Designing a minibinder against a Streptomyces RNA pyrophosphohydrolase

The chosen site on this Streptomyces RNA pyrophosphohydrolase posed a problem of mixed chemistry. Greasy side chains lay among arginines, glutamates and exposed loop backbone, so a binder had to cover nonpolar surface without stranding polar groups. All structures and binding effects described here are computed predictions, not measurements.

Target sequence: MTGTWLPPGEYIKTIAQATSYACLYFTDTAGRPVQLRATRAVETWQWPGGNMDPGESPWECAVRECREETGMAFEGEPRLLGAHFIRHQGEAWPANHIGFIFDGGTLTDEQIASFVLDPAEHTEVQVHSLEEWRAIMAPVNFGRLREIDAARRAGTVSYLER

Starting binder, 94 residues: GEIKKIDVEDSTEEELKEWLEDNKDDLTTTIKEIAEELDEEVDDDDIEKILKAFKEFVEYNMEAEFFWLLLQQHGLSEDAIKVIEKLIEYLVIF

In silico complex, binder last:
């Protein structure tokens, strides 16, 4: 701290700043995680979601991204499952990044089949058991999925730094 | 000497940096060997870009979606991208 009062616009420059993302975690009616395959990321499976626009809350972002990426208008209430801290990624992303992972609940087979994907962002939807996802996903990404699924089942909120 | 794989999940930031420094000379050699193995054309400029991108990937234990941005930022050719992906496969444990 400088030891003197600063105008808000100057003060905000002296404290940590972060970008944020938000997403919705879905399973099917058998509790199997639903994930989207990213088009341009290396073998990345994602929950519907993305980076917050200026002025947007995390919940507004999650709902907007879900509509954009799946065509579905999510109408549930905000129920947080986890917060995900990503330290800045050097020149690739020179800010910390904080994720808000919300509970999307369950989807029927018909709802999942009705997804309308934007092929510039996602190529397919897959639904697998946790055991099957463990064999498909990189271990760090699977660990995150397992933690969020456990948080939903326990009715808790998980804090993730990896 | 051959490069020991790095376990980015079980390493501290300090350990990742130390591993990169310990292997800095051997990484260039490994990059060239991988390019030859894949029959890819990479020049010295590509090798420098691959090395810089790989160091940043390891140093920050980079998330996959930021890796895509990293590749775009360094302007790696398609051949160079194949090389860095193989380099990660050979040297990095997640």
């Amino acid at each position: 701290m400088t030891g003197t009062w600063l105008p808000p616009g100057e003060y905000i420059k002296t404290i940590a700043q972060a970008t944020s993302y938000a997403c919705l975690y879905f399973t099917d009616t058998a509790g199997r995680p639903v994930q989207l395959r990213a088009t341009r990321a290396v073998e990345t499976w994602q929950w519907p979601g993305g980076n917050m626009d200026p002025g947007e809350s995390p919940w507004e972002c999650a709902v907007r991204e879900c509509r954009e990426e799946t065509g579905m208008a999510f109408e549930g209430e905000p129920r947080l499952l986890g917060a995900h801290f990503i330290r800045h990624q050097g020149e690739a992303w020179p800010a910390n990044h904080i994720g808000f992972i919300f509970d999307g609940g369950t989807l029927t087979d018909e709802q999942i089949a009705s997804f309308v994907l934007d092929p510039a962002e996602h190529t397919e939807v897959q639904v697998h058991s946790l055991e099957e996802w463990r064999a498909i996903m990189a271990p760090v990404n699977f660990g995150r999925l397992r933690e969020i699924d456990a948080a939903r089942r326990a009715g808790t909120v998980s804090y993730l730094e990896r | 000497g051959e490069i020991k794989k790095i376990d980015v999940e079980d390493s501290t930031e300090e350990e990742l940096k130390e591993w990169l420094e310990d292997n800095k000379d051997d990484l260039t050699t490994t990059i060239k060997e991988i390019a030859e193995e894949l029959d890819e054309e990479v020049d010295d400029d590509d090798i420098e870009k691959i090395l810089k991108a790989f160091k940043e990937f390891v140093e920050y234990n980079m998330e996959a979606e930021f890796f895509w941005l990293l590749l775009q930022q360094h302007g790696l050719s398609e051949d160079a991208i194949k090389v860095i992906e193989k380099l990660i496969e050979y040297l990095v444990i997640f």

Each variant was compared with the parent sequence, meaning the best design up to that point. Swaps are always in the binder, and the enzyme's residues are labelled as the target's.

The first variant was Y60→M/W68→E. Y60, in the second helix, had lain against target loop residues H88, Q89 and G90, and W68, in the third, against target R40. Predicted affinity was lower. No reliable pose emerged, and the loss of either aromatic ring could have been responsible.

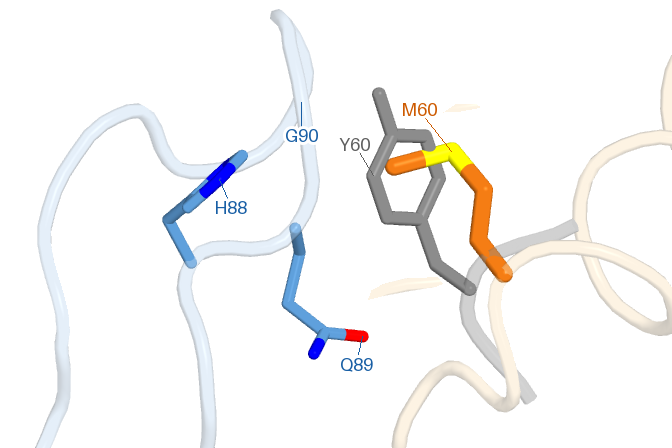
Y60→M beside target H88, Q89 and G90, with the old side chain gray, the new one orange and target residues blue. Throughout, dashed lines are the polar contacts of just the one model drawn; a bond that most other predictions lack is treated as absent in the text.

G1→S/Y60→N changed the N-terminus, which had no steady contact, and the same tyrosine. The modelled interaction got weaker. The binder's placement was uncertain, perhaps because asparagine covered too little of the target loop.

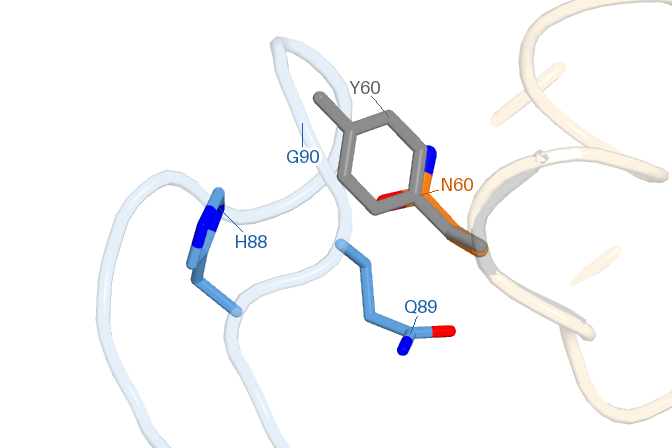
Y60→N laid onto the earlier design's pose, near target H88, Q89 and G90.

E9→D/L69→A shortened two side chains. Loop residue E9 had touched target V140 and paired with target R162, while L69, in the third helix, had rested on target W93. Predicted affinity rose sharply, and this became the parent sequence. D9 lost the salt bridge, but both nonpolar contacts survived, and binder E56 gained a hydrogen bond to the backbone of target A92. Alanine may have let the helix settle closer, though the swaps were not separated.

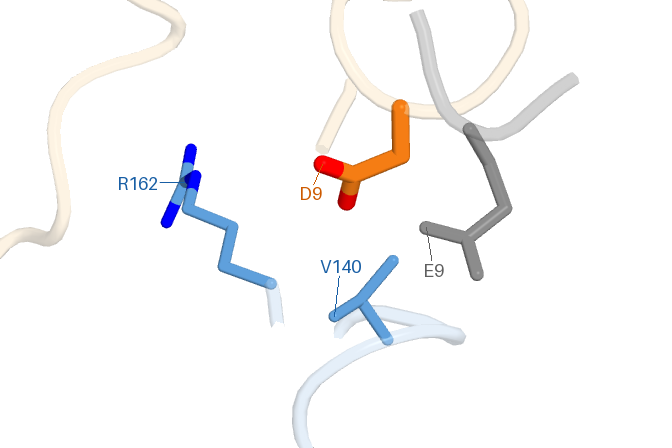
E9→D with target V140 and R162.

In E63→W/F67→M, loop residue E63 had touched target I86 and formed salt bridges with target R144 and R162, and F67 had covered target V42. The pair was predicted to be severely damaging. Tryptophan spread onto target H84, V140 and N141, and methionine still met the valine. The extra surface probably could not repay the lost charge pairing, even with binder E65 now reaching target R144.

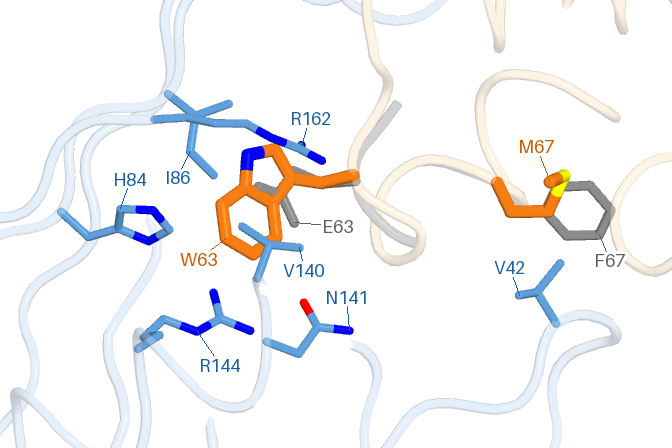
E63→W/F67→M with target V42, H84, I86, V140, N141, R144 and R162.

Next came E56→K/A64→I. E56, in the second helix, had hydrogen-bonded to the backbone of target E91 and A92, and loop residue A64 had touched target T44. The modelled interaction became much weaker. No convincing pose remained. Lysine cannot accept hydrogen bonds as a carboxylate does, and isoleucine may have crowded the loop.

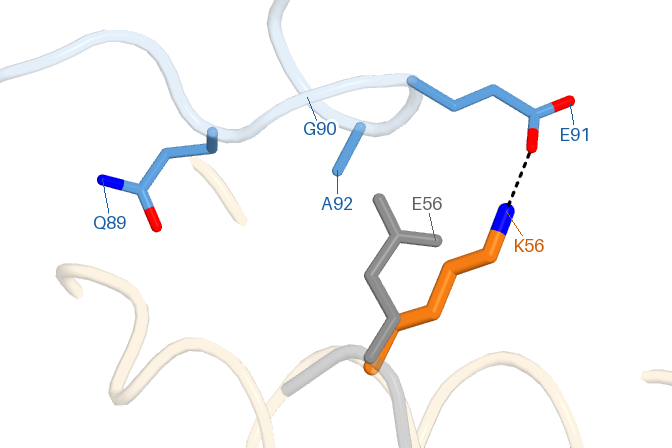
E56→K beside target Q89, G90, E91 and A92.

L71→Q/I88→L altered a third-helix leucine that grazed target R40 and a fourth-helix isoleucine seated on target V42. Predicted affinity fell. Q71 found no steady partner and L88 only brushed the valine, suggesting that shape mattered there as well as greasiness.

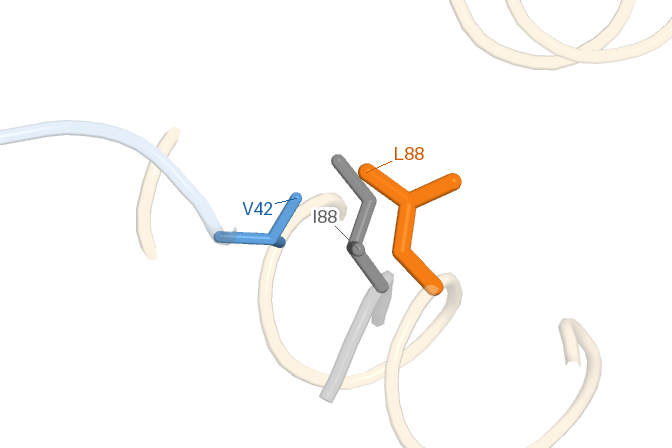
I88→L next to target V42.

A69→L/F94→M restored the leucine facing target W93 and replaced the C-terminal phenylalanine, which had touched target V42. This was predicted to be damaging. L69 still met the tryptophan, but M94 merely skimmed target P139 and V140. Binder F67 left target V42, and binder E56 lost its bond to target A92, consistent with a small residue at 69 allowing a closer fit.

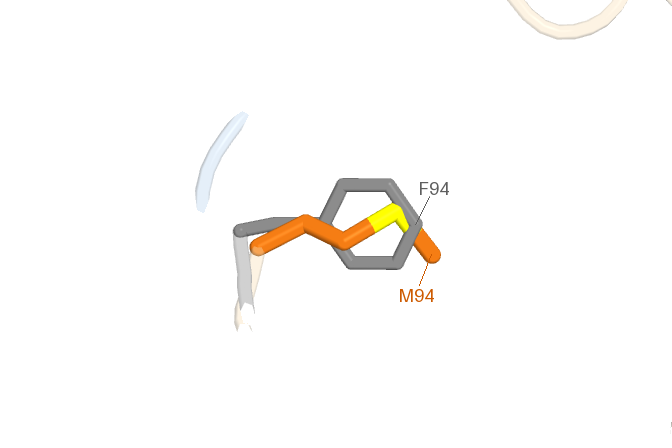
F94→M with the old binder laid onto the new pose and no target residue near enough to draw.

In Q73→M/E85→D, third-helix Q73 had lain against target E91 and A92, and fourth-helix E85 had paired with target R40. Predicted affinity dropped steeply. The pose was undetermined, so lost polarity at 73 and shorter reach at 85 were both possible causes.

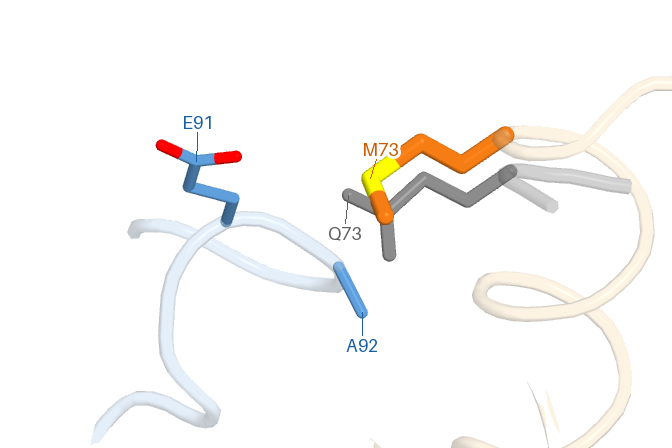
Q73→M beside target E91 and A92.

F66→S/F94→R removed two phenylalanines, one nestled in the loop among target I86, Q89, W93 and H97, the other on target V42. The modelled interaction weakened greatly. There was no trustworthy pose, plausibly because serine left the hollow around position 66 empty.

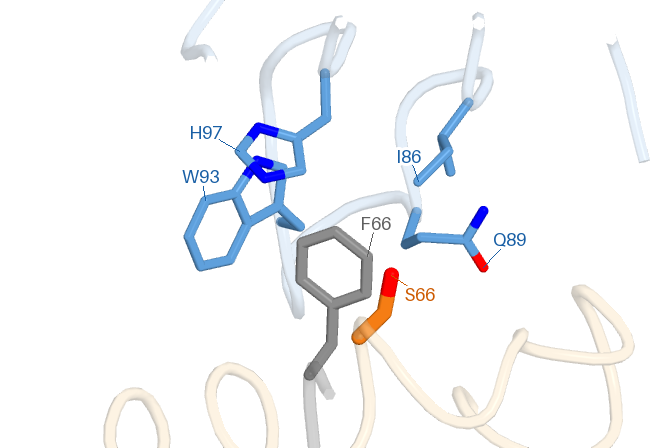
F66→S among target I86, Q89, W93 and H97.

Y60→T/A64→P revisited the tyrosine on target H88 to G90 and the alanine on target T44. The prediction was for heavy damage. The binder had no clear placement. Threonine offered little flat surface, and proline may have distorted the loop.

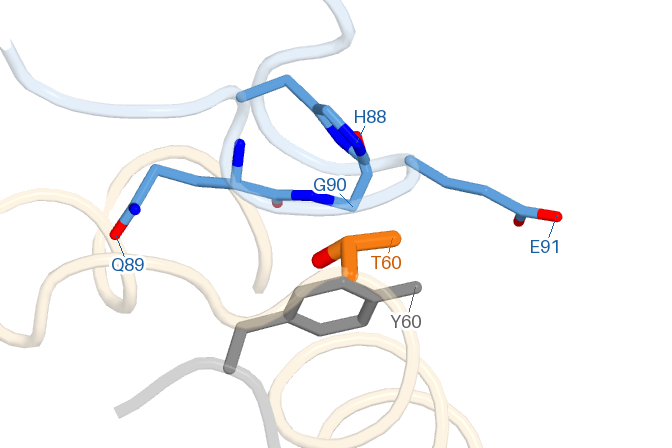
Y60→T laid onto the earlier design's pose, near target H88, Q89, G90 and E91.

D9→S/Q73→M changed the aspartate on target V140 and the glutamine on target E91 and A92. Predicted affinity was far lower. Both replacements kept those partners, and only binder A64's touch on target T44 disappeared, so the contacts did not explain so large a loss.

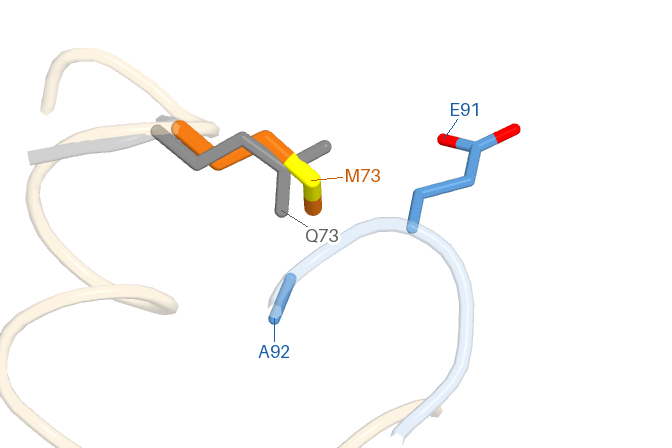
Q73→M with target E91 and A92.

E65→M/Q73→H paired a loop glutamate that barely reached target I86 with that same glutamine. The modelled interaction got stronger, and both swaps entered the parent sequence. M65 lay against target Y21 and I86, while H73 kept the glutamine's neighbours. Methionine probably suited this nonpolar patch, and histidine, unlike methionine, preserved polarity beside the target's glutamate.

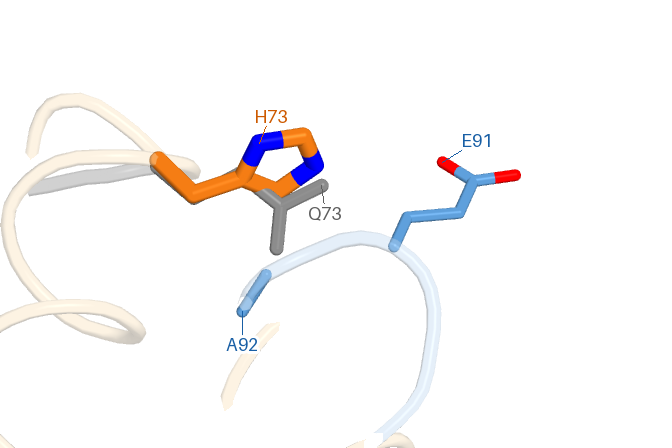
Q73→H with target E91 and A92.

In N61→D/E85→D, loop residue N61 had just brushed target Q89, and E85 had formed its salt bridge with target R40. Predicted affinity was much lower. No dependable pose was found. Both variants carrying D85 had now fared this way, hinting that glutamate's length mattered.

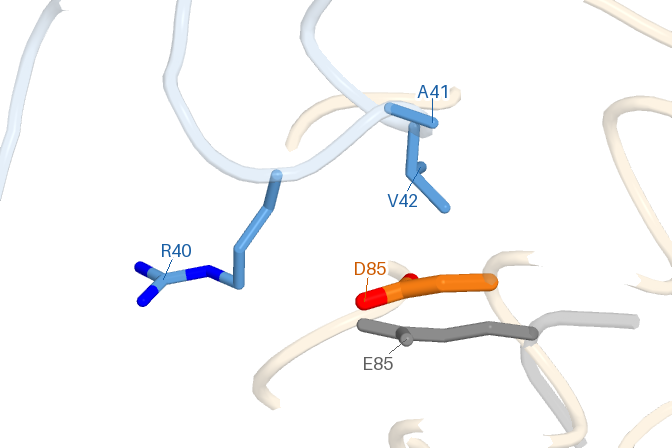
E85→D near target R40, A41 and V42.

Y60→R/F67→H replaced the rings lying on target Q89 and G90 and on target V42, respectively. The combination was predicted to be strongly damaging. Both contacts persisted, and R60 even hydrogen-bonded to the backbone of target H88. However, binder E56 lost its bond to target E91 and binder E63 left target I86, suggesting that the interface had shifted.

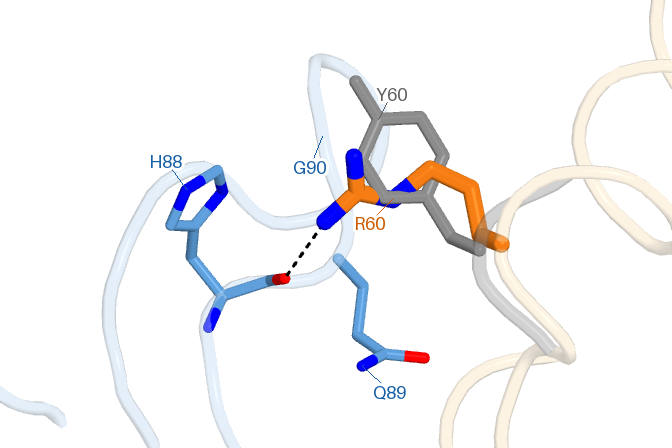
Y60→R beside target H88, Q89 and G90.

W68→D/E89→L changed the tryptophan on target R40 and a fourth-helix glutamate with no steady partner. These swaps were predicted to be advantageous and were carried forward. D68 formed a salt bridge with target R40, despite the like charge of target E43 nearby. L89 settled on target V42, and binder E85 gained a hydrogen bond to the backbone of target A41. Charge pairing and better burial of the valine could both have helped. The earlier acid at 68 had been tested only alongside the loss of Y60.

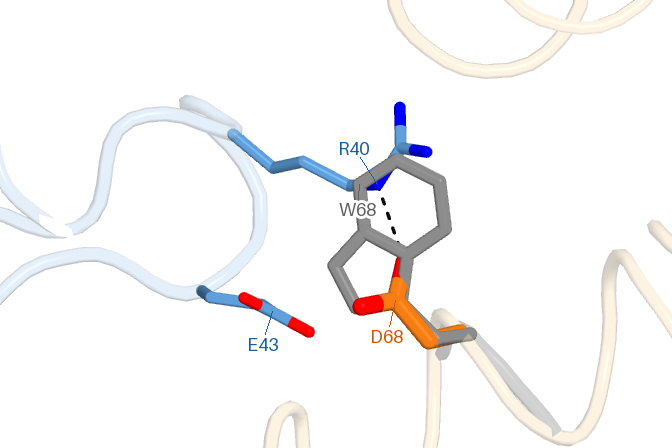
W68→D with target R40 and E43.

M65→E/L70→V replaced the methionine on target Y21 and I86 and a third-helix leucine on target A92. The modelled interaction was weaker. V70 kept its contact, whereas E65 traded nonpolar packing for a hydrogen bond to target H97, apparently a poor exchange.

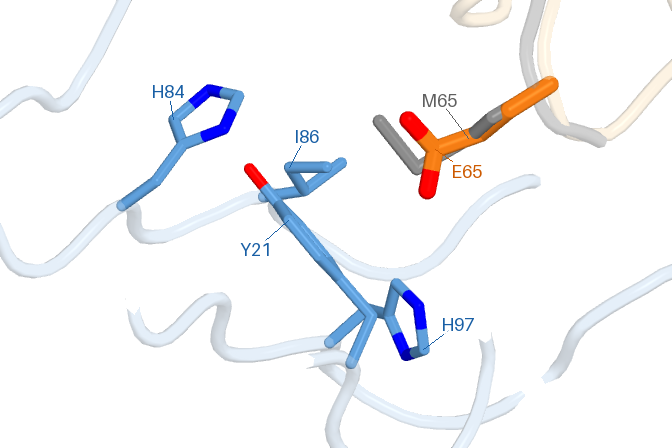
M65→E with target Y21, H84, I86 and H97.

In E85→W/F94→S, E85 had hydrogen-bonded to the backbone of target A41 and V42, while F94 by then only skimmed target A138 and P139. Predicted affinity declined. W85 touched target A41 without those bonds, S94 stayed marginal, and binder F57 and F67 both left target V42. The glutamate had probably helped hold this side in place.

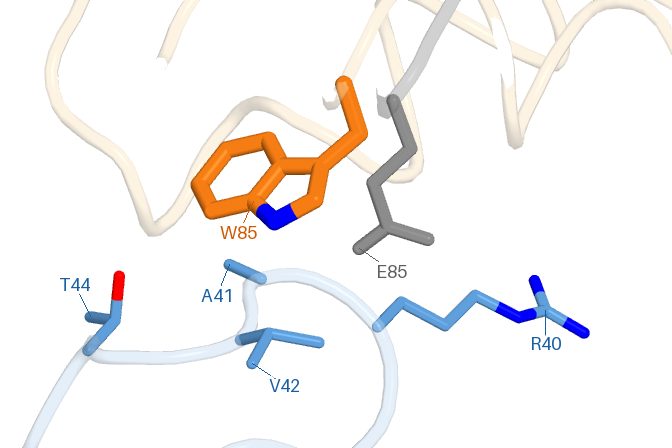
E85→W near target R40, A41, V42 and T44.

The best design carried E9→D/E65→M/W68→D/L69→A/Q73→H/E89→L. Its modelled interface was confident, and its predicted affinity was far higher than at the start.

Final binder: GEIKKIDVDDSTEEELKEWLEDNKDDLTTTIKEIAEELDEEVDDDDIEKILKAFKEFVEYNMEAMFFDALLQHHGLSEDAIKVIEKLILYLVIF

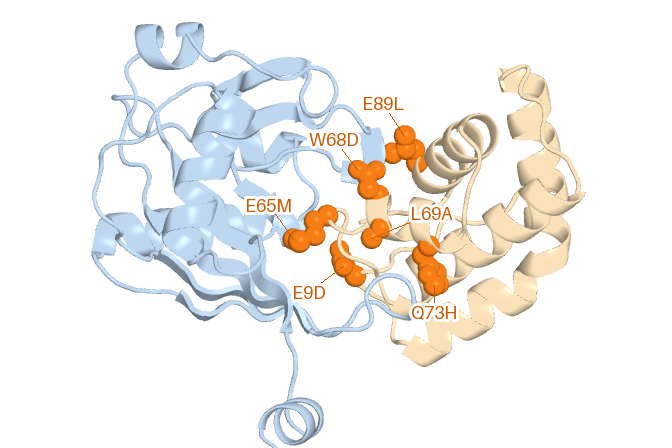
The final complex, with the target pale blue, the binder pale orange and side chains that differ from the start as orange spheres.

Because swaps always came in pairs, preferences at single positions remain inferences. The predictions favor a nonpolar core, with binder F66 among target I86, W93 and H97, M65 on target Y21 and I86, and a small residue at 69 against target W93. Along the target's Q89 to A92 loop they favor tyrosine at 60, glutamate at 56 for backbone hydrogen bonds, and a polar residue such as histidine at 73. Target V42 is best covered by binder F57, F67, I88 and L89.

The predictions also favor acids with specific partners: binder E63 for target R144, D68 for target R40, and full-length E85 for the backbone of target A41 and V42. They argue against replacing the rings at 60, 66 and 67, enlarging or stiffening position 64, putting methionine at 73, or trading a well-paired carboxylate for bulk.